The target was a DUF2007 domain-containing protein from Nitrospirota.

Target sequence: MNGEWVQLLITFDPLEAEMIKDLLESGGIPVVLRSSKVSPYPVNIGKIGEIKVLVKKEDQEAAEEFLREDSHSTGS

Starting minibinder sequence: SSEEEEERFRRFIRILERVMRLLRRAFKRGKASRKFVERQARRLRDELEAVGISPEELEELIRELARRNGLSPSQTEFIIAVFLEELFGEED

The two are predicted to dock like this:
Amino acid sequence: MNGEWVQLLITFDPLEAEMIKDLLESGGIPVVLRSSKVSPYPVNIGKIGEIKVLVKKEDQEAAEEFLREDSHSTGS
Amino acid sequence: SSEEEEERFRRFIRILERVMRLLRRAFKRGKASRKFVERQARRLRDELEAVGISPEELEELIRELARRNGLSPSQTEFIIAVFLEELFGEED
Repeated sequence: MNGEWVQLLITFDPLEAEMIKDLLESGGIPVVLRSSKVSPYPVNIGKIGEIKVLVKKEDQEAAEEFLREDSHSTGS
Repeated sequence: SSEEEEERFRRFIRILERVMRLLRRAFKRGKASRKFVERQARRLRDELEAVGISPEELEELIRELARRNGLSPSQTEFIIAVFLEELFGEED
């Protein structure tokens, strides 16, 4: 397991996490999902069910471009 | 129980809309193969069973949510065909 894994994004939807992993891997980018299963405290509500989508540091820019849906202008 | 049914329906709508957005990305990148779309449909099986809607209702929801999220009519019909087959086709 060489290389550094960096956080690409966070989601609270396990279905979305699996779909993003599936999409990135279809493009040749390895993905690791790390989930936070339970928090007993309300202060961690934003982290309950949090799933981190991790990619290798060398793949971060490619993965971000692959998932980019925001377009300033799609043109024609 | 009526409130629970409504909450299950709203959850399903949110999930389905996120799926449409993912499929839009997949289409933009040339990765929305039939197998890819089939896998996404299968991931929704449990949520669909929980909400208990008809094939016709699912079709209408997909058409509306796909349109709102930038999928073309042809992409939308493709998604509908695959989803209905995977989720309402013979499973037994």

Every structure here was computed rather than measured, as was every verdict on whether binding rose, fell or held.

The first step, Phe36Tyr/Arg43Phe, was predicted to impair binding. On the binder's second helix, Phe36 had rested against the target's Asp22 and Leu23, while Arg43 had touched Met19 and formed salt bridges with Glu18 and Asp22. The variant could not be placed reliably on the target. Phenylalanine cannot form salt bridges, a plausible cost, though the added hydroxyl at position 36 may also have mattered.

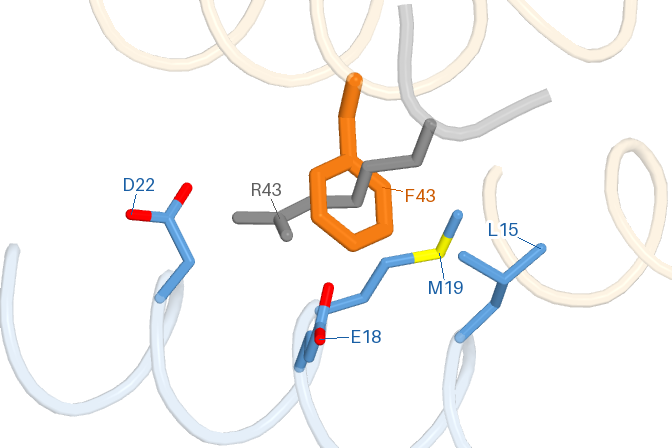
Arg43Phe near the target's Leu15, Glu18, Met19 and Asp22, with the old side chain gray, the new one orange and target residues blue. Here and below, any dashes link polar atoms that lie close in one sampled model; the description keeps to bonds found in a majority of the models.

Where Arg25Glu/Arg43Phe was made, predicted affinity slipped. Arg25, on the binder's first helix, had lain against the target's Glu69, so glutamate risked setting like charges together, while position 43 again lost its positive charge. No dependable complex emerged, and the starting design remained the current lead.

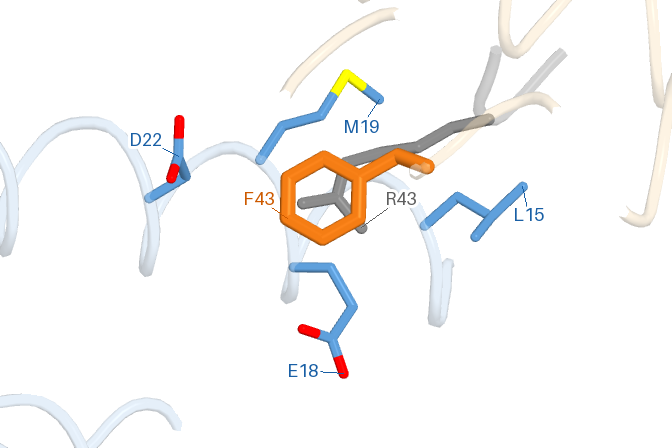
Arg43Phe with the target's Leu15, Glu18, Met19 and Asp22.

Lys31Ser/Arg39Tyr, when placed in the current lead, shifted predicted binding unfavorably. Lys31 had reached from a binder loop to the target's Ser26 and Phe66, and Arg39 on the second helix had paired with the target's Asp22. Serine has little reach and tyrosine no positive charge, so either might explain why the binding arrangement became uncertain.

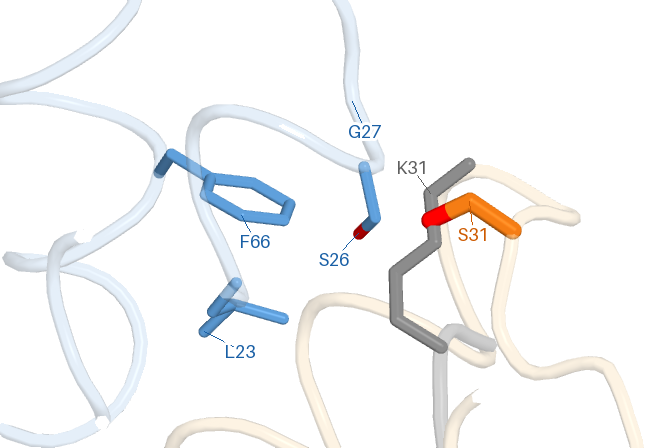
Lys31Ser with the target's Leu23, Ser26, Gly27 and Phe66.

Phe36Lys was expected to weaken binding, and it left the binder without a trustworthy position. This replacement came alone, so the loss could be traced to it. Although the target's acidic Asp22 lay nearby, the result suggested that covering its Leu23 with a nonpolar side chain mattered more here than offering an opposite charge.

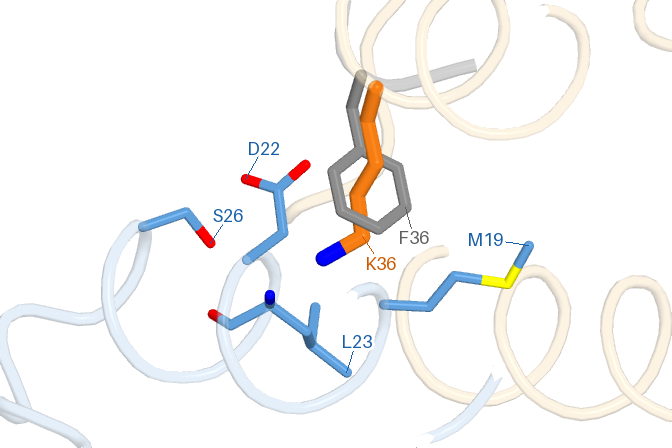
Phe36Lys laid onto the earlier design's pose, with the target's Met19, Asp22, Leu23 and Ser26.

With Arg29Lys/Gln40Arg, modelled affinity fell. The binder's Arg29 had leaned on the target's Phe66 and hydrogen-bonded to the backbone of Glu65 and Phe66, while its Gln40 had touched Met19 and hydrogen-bonded to Asp22. The new contacts could not be established. Lysine keeps arginine's charge but lacks its broad hydrogen-bonding group, and arginine at position 40 may have suited the nonpolar methionine poorly.

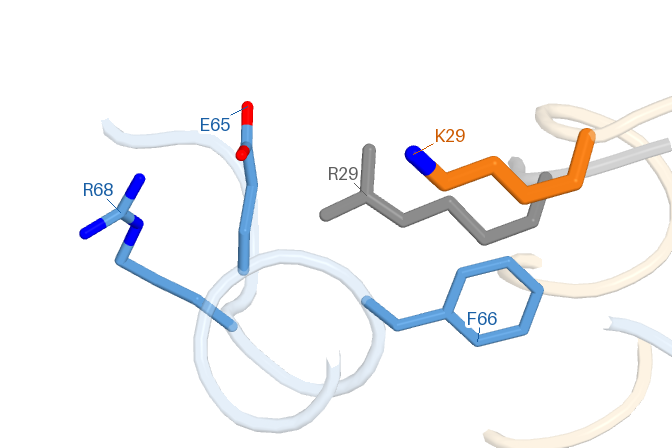
Arg29Lys with the target's Glu65, Phe66 and Arg68.

Glu85Lys, introduced into the current lead, left predicted binding about where it was. Neither side chain at this position on the binder's fourth helix kept in touch with the target, which likely explained why a full charge reversal counted for so little. The replacement was not kept.

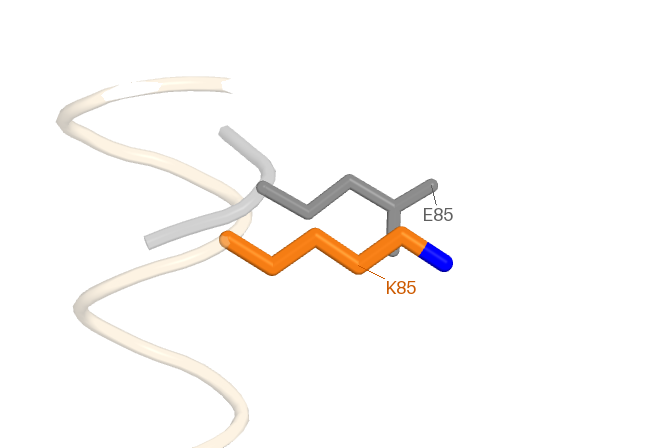
Glu85Lys, with no target residue close enough to be drawn.

Arg43Lys was predicted to make little difference to binding. Lysine retained the salt bridge to the target's Asp22, still touched Glu18 and Met19, and added contact with Leu15. The salt bridge to Glu18 disappeared, as did the contact between the binder's Gln40 and the target's Met19. Either positive side chain therefore seemed acceptable here, and the current lead kept its arginine.

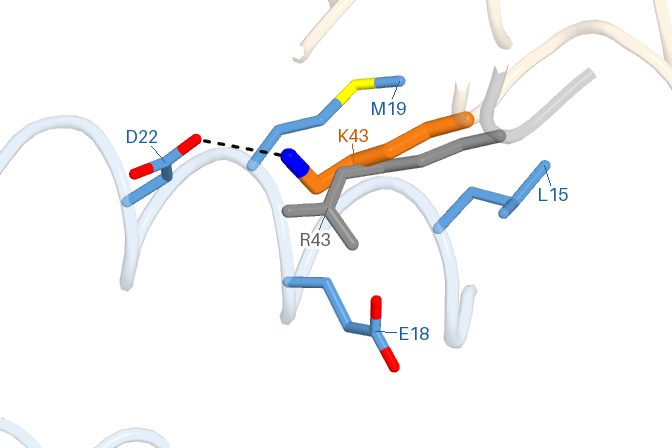
Arg43Lys with the target's Leu15, Glu18, Met19 and Asp22.

Where Arg18Glu/Arg29Gln was made, affinity was predicted to drop. Arg18, on the binder's first helix, had formed salt bridges with the target's Asp13 and Glu16, both of which would tend to repel a glutamate. The shorter glutamine at position 29 might not have reached the target's backbone at Glu65 and Phe66. No convincing complex was found, and the two effects could not be separated.

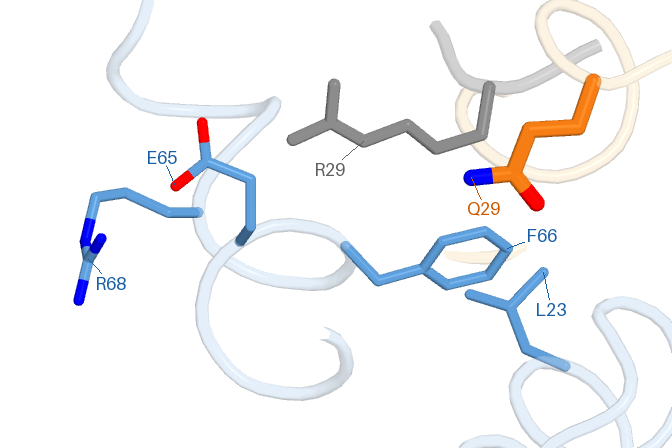
Arg29Gln with the target's Leu23, Glu65, Phe66 and Arg68.

Arg25Phe/Ala26Leu, placed on the current lead's first helix, moved computed binding in an unfavorable direction. Arg25 had met the target's Glu69, and Ala26 had only grazed its Leu23. A rigid ring beside a newly enlarged neighbor may have crowded the interface, but the variant's placement was too uncertain to show this.

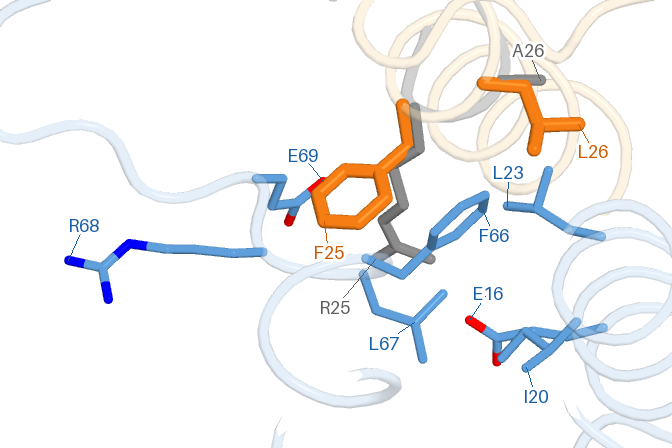
Arg25Phe/Ala26Leu laid onto the earlier design's pose, with the target's Glu16, Ile20, Leu23, Phe66, Leu67, Arg68 and Glu69.

Gln40Arg/Arg43Lys was predicted to reduce binding. Both positions had faced the target's Met19 and Asp22, and the variant settled into no reliable arrangement. Because Arg43Lys had been tolerated alone, suspicion fell on Gln40Arg, by itself or in combination. A further positive charge among the binder's Arg39 and Lys43 may have been unwelcome over a methionine.

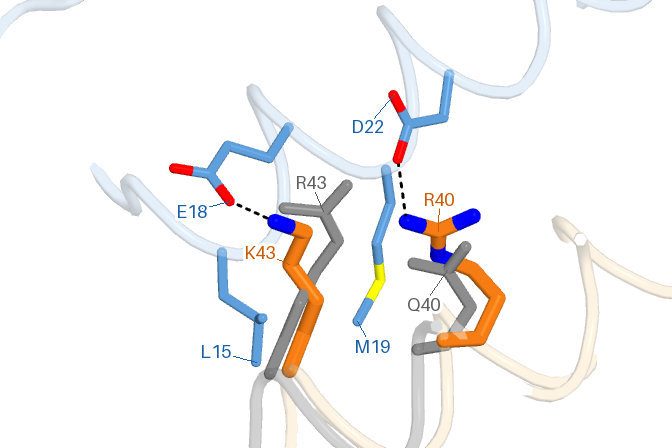
Gln40Arg/Arg43Lys with the target's Leu15, Glu18, Met19 and Asp22.

Once Phe36Asn/Arg43Glu was made, expected affinity declined, and the binder could not be positioned with any assurance. Asparagine offered a small polar group where phenylalanine had covered the target's Leu23. Glutamate brought negative charge to a position that had paired with the target's Glu18 and Asp22. Either mismatch could have been enough.

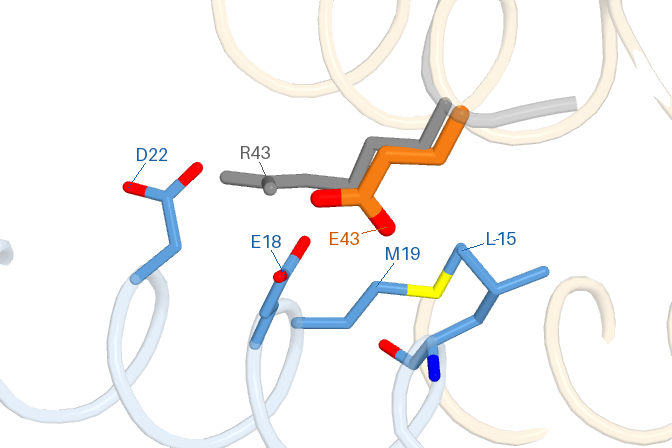
Arg43Glu laid onto the earlier design's pose, with the target's Leu15, Glu18, Met19 and Asp22.

Gly52Arg, when placed in the current lead, left modelled binding essentially unchanged. This binder loop position made no lasting contact with the target before or after. Elsewhere, the binder's Arg29 lost its hydrogen bond to the backbone of the target's Phe66, without evident cost. The starting design still led.

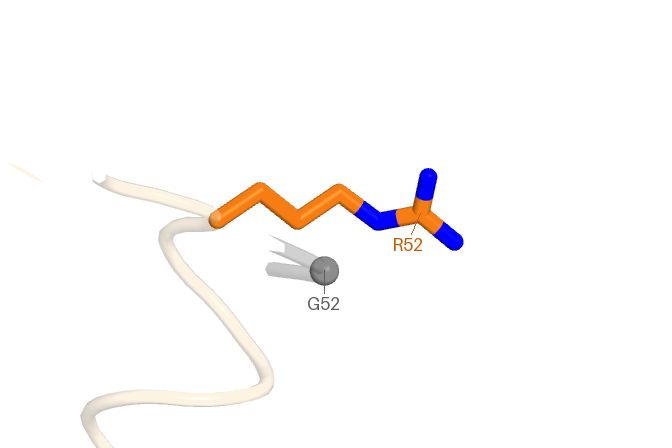
Gly52Arg, with no target residue near enough to be shown.

Arg25Ile/Glu91Pro was predicted to improve binding by a large margin. Where arginine had contacted only the target's Glu69, isoleucine also reached Leu23 and Leu67, bridging nonpolar residues from two target helices. Its compact, branched shape may have fitted better than the phenylalanine tried earlier alongside Ala26Leu. Position 91, in the binder's tail, stayed clear of the target, so isoleucine was the likelier contributor, although neither replacement was tested alone. Both passed into the current lead.

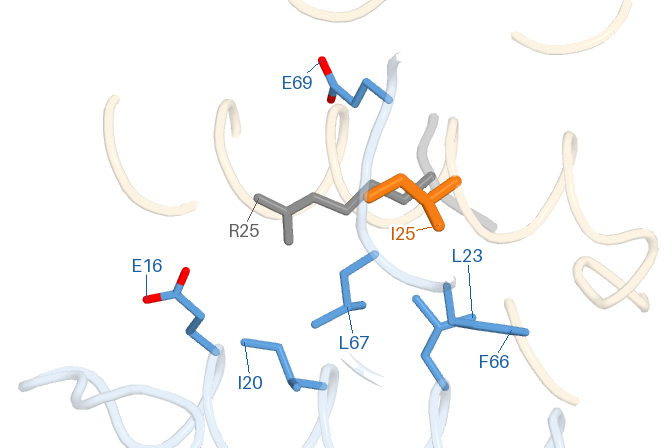
Arg25Ile with the target's Glu16, Ile20, Leu23, Phe66, Leu67 and Glu69.

Where Ala26Met/Arg43Met was made, predicted affinity fell sharply. The binder adopted a different orientation. Its Met26 touched the target's Gly27, whereas alanine had brushed Leu23, and its Met43 lay against Asp22 and Leu23, with the salt bridges to Glu18 and Asp22 gone. Extra bulk at position 26, lost charge at position 43, or both may have displaced it.

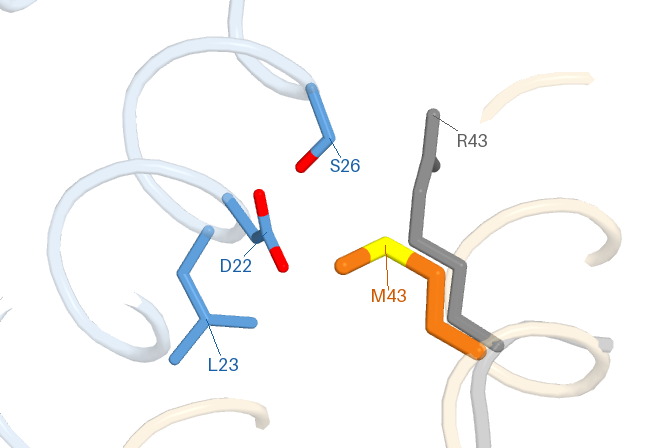
Arg43Met with the old binder laid onto the new pose, showing the target's Asp22, Leu23 and Ser26.

Arg18Phe/Phe36Leu, added to the current lead, shifted predicted binding favorably. Phe18 gave up the salt bridges to the target's Asp13 and Glu16 and instead lay against Glu16, Met19 and Ile20. Leu36 preserved contact with the target's Asp22 and Leu23 and added Ser26. Elsewhere, the binder's Arg11 formed a salt bridge with Asp13, its Leu22 reached Leu23, and its Ile25 reached Phe66. Broader nonpolar contact seemed to outweigh the lost charge pairing, though neither replacement could claim the credit alone. Both were carried forward.

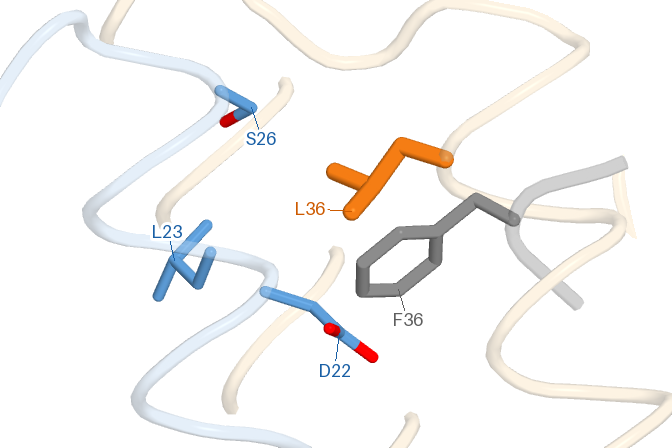
Phe36Leu with the target's Asp22, Leu23 and Ser26.

Leu22Phe/Arg24Tyr was expected to impair binding severely. On the binder's first helix, Leu22 had nestled among the target's Met19, Ile20 and Leu23, whereas Arg24 had only skimmed Glu69 and Ser71. No credible complex resulted. An oversized ring at the central position 22 was a reasonable suspect, but the tyrosine could not be cleared.

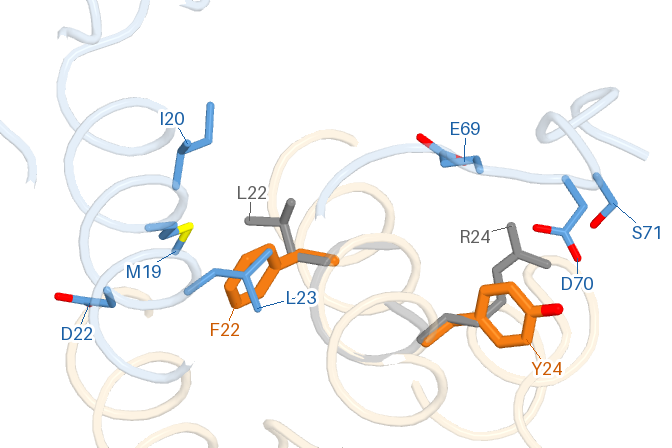
Leu22Phe/Arg24Tyr laid onto the earlier design's pose, with the target's Met19, Ile20, Asp22, Leu23, Glu69, Asp70 and Ser71.

With Gln40Phe, computed affinity climbed. Phenylalanine surrendered glutamine's hydrogen bond to the target's Asp22 but lay against both that residue and Met19. Aromatic rings sit well beside methionine, so better nonpolar contact plausibly repaid the lost bond, a reading consistent with the poorer showing of both variants carrying arginine here. This design became the current lead.

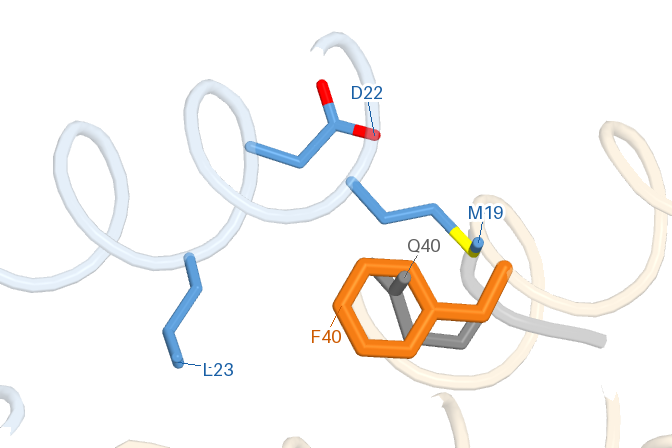
Gln40Phe with the target's Met19, Asp22 and Leu23.

Ile15Leu, when placed in the current lead, left predicted binding much as it was. Both side chains on the binder's first helix touched the target's Leu15 and Glu16, so the site appeared indifferent to where the chain branched. Isoleucine was retained.

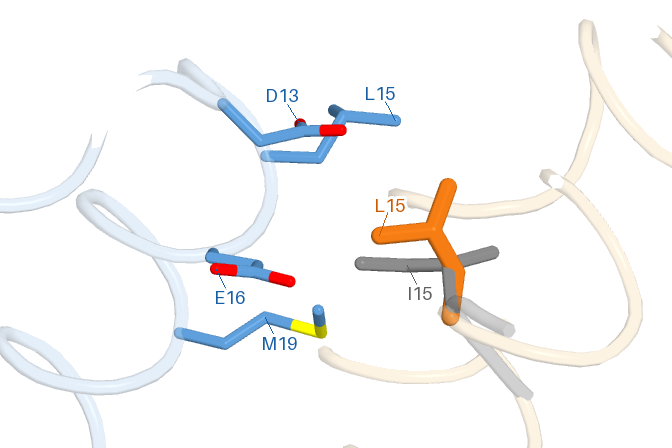
Ile15Leu with the target's Asp13, Leu15, Glu16 and Met19.

The best design overall carried Arg18Phe/Arg25Ile/Phe36Leu/Gln40Phe/Glu91Pro. It was predicted to bind far better than the starting design, through a confidently modelled interface.

Final sequence: SSEEEEERFRRFIRILEFVMRLLRIAFKRGKASRKLVERFARRLRDELEAVGISPEELEELIRELARRNGLSPSQTEFIIAVFLEELFGEPD

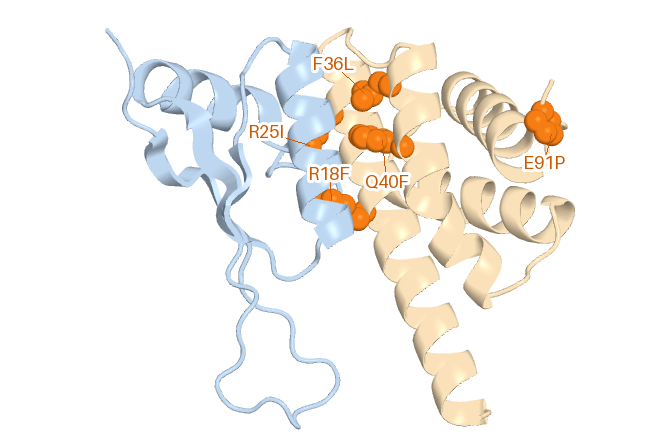
The whole final complex, with the target pale blue, the binder pale orange and side chains that differ from the start as orange spheres.

For this target, the predictions favored a nonpolar center covering its Met19, Ile20 and Leu23 and extending to Phe66 and Leu67. The binder supplied this with aromatic rings at positions 18 and 40 and aliphatic side chains at 19, 22, 25 and 36, with isoleucine or leucine at 15. Among these, only the predicted gain from Phe40 was shown in isolation.

Around that center, the favored design set positive charges against the target's acidic residues: Arg11 with Asp13, Arg21 with Glu69, and Arg43 with Glu18 and Asp22, although lysine had served about as well at 43. The binder's Arg29 held the target's backbone at Glu65 and Phe66, and its Lys31 lay against Ser26, Gly27 and Phe66.

The predictions argued against lysine at binder position 36. Less firmly, since the replacements came in pairs, they disfavored polar groups at 36, arginine at 40, glutamate at 18 or 25, loss of positive charge at 43, added bulk at 22 or 26, and replacing Arg29. Adding positive charge away from the interface, at 52 or 85, brought no predicted benefit.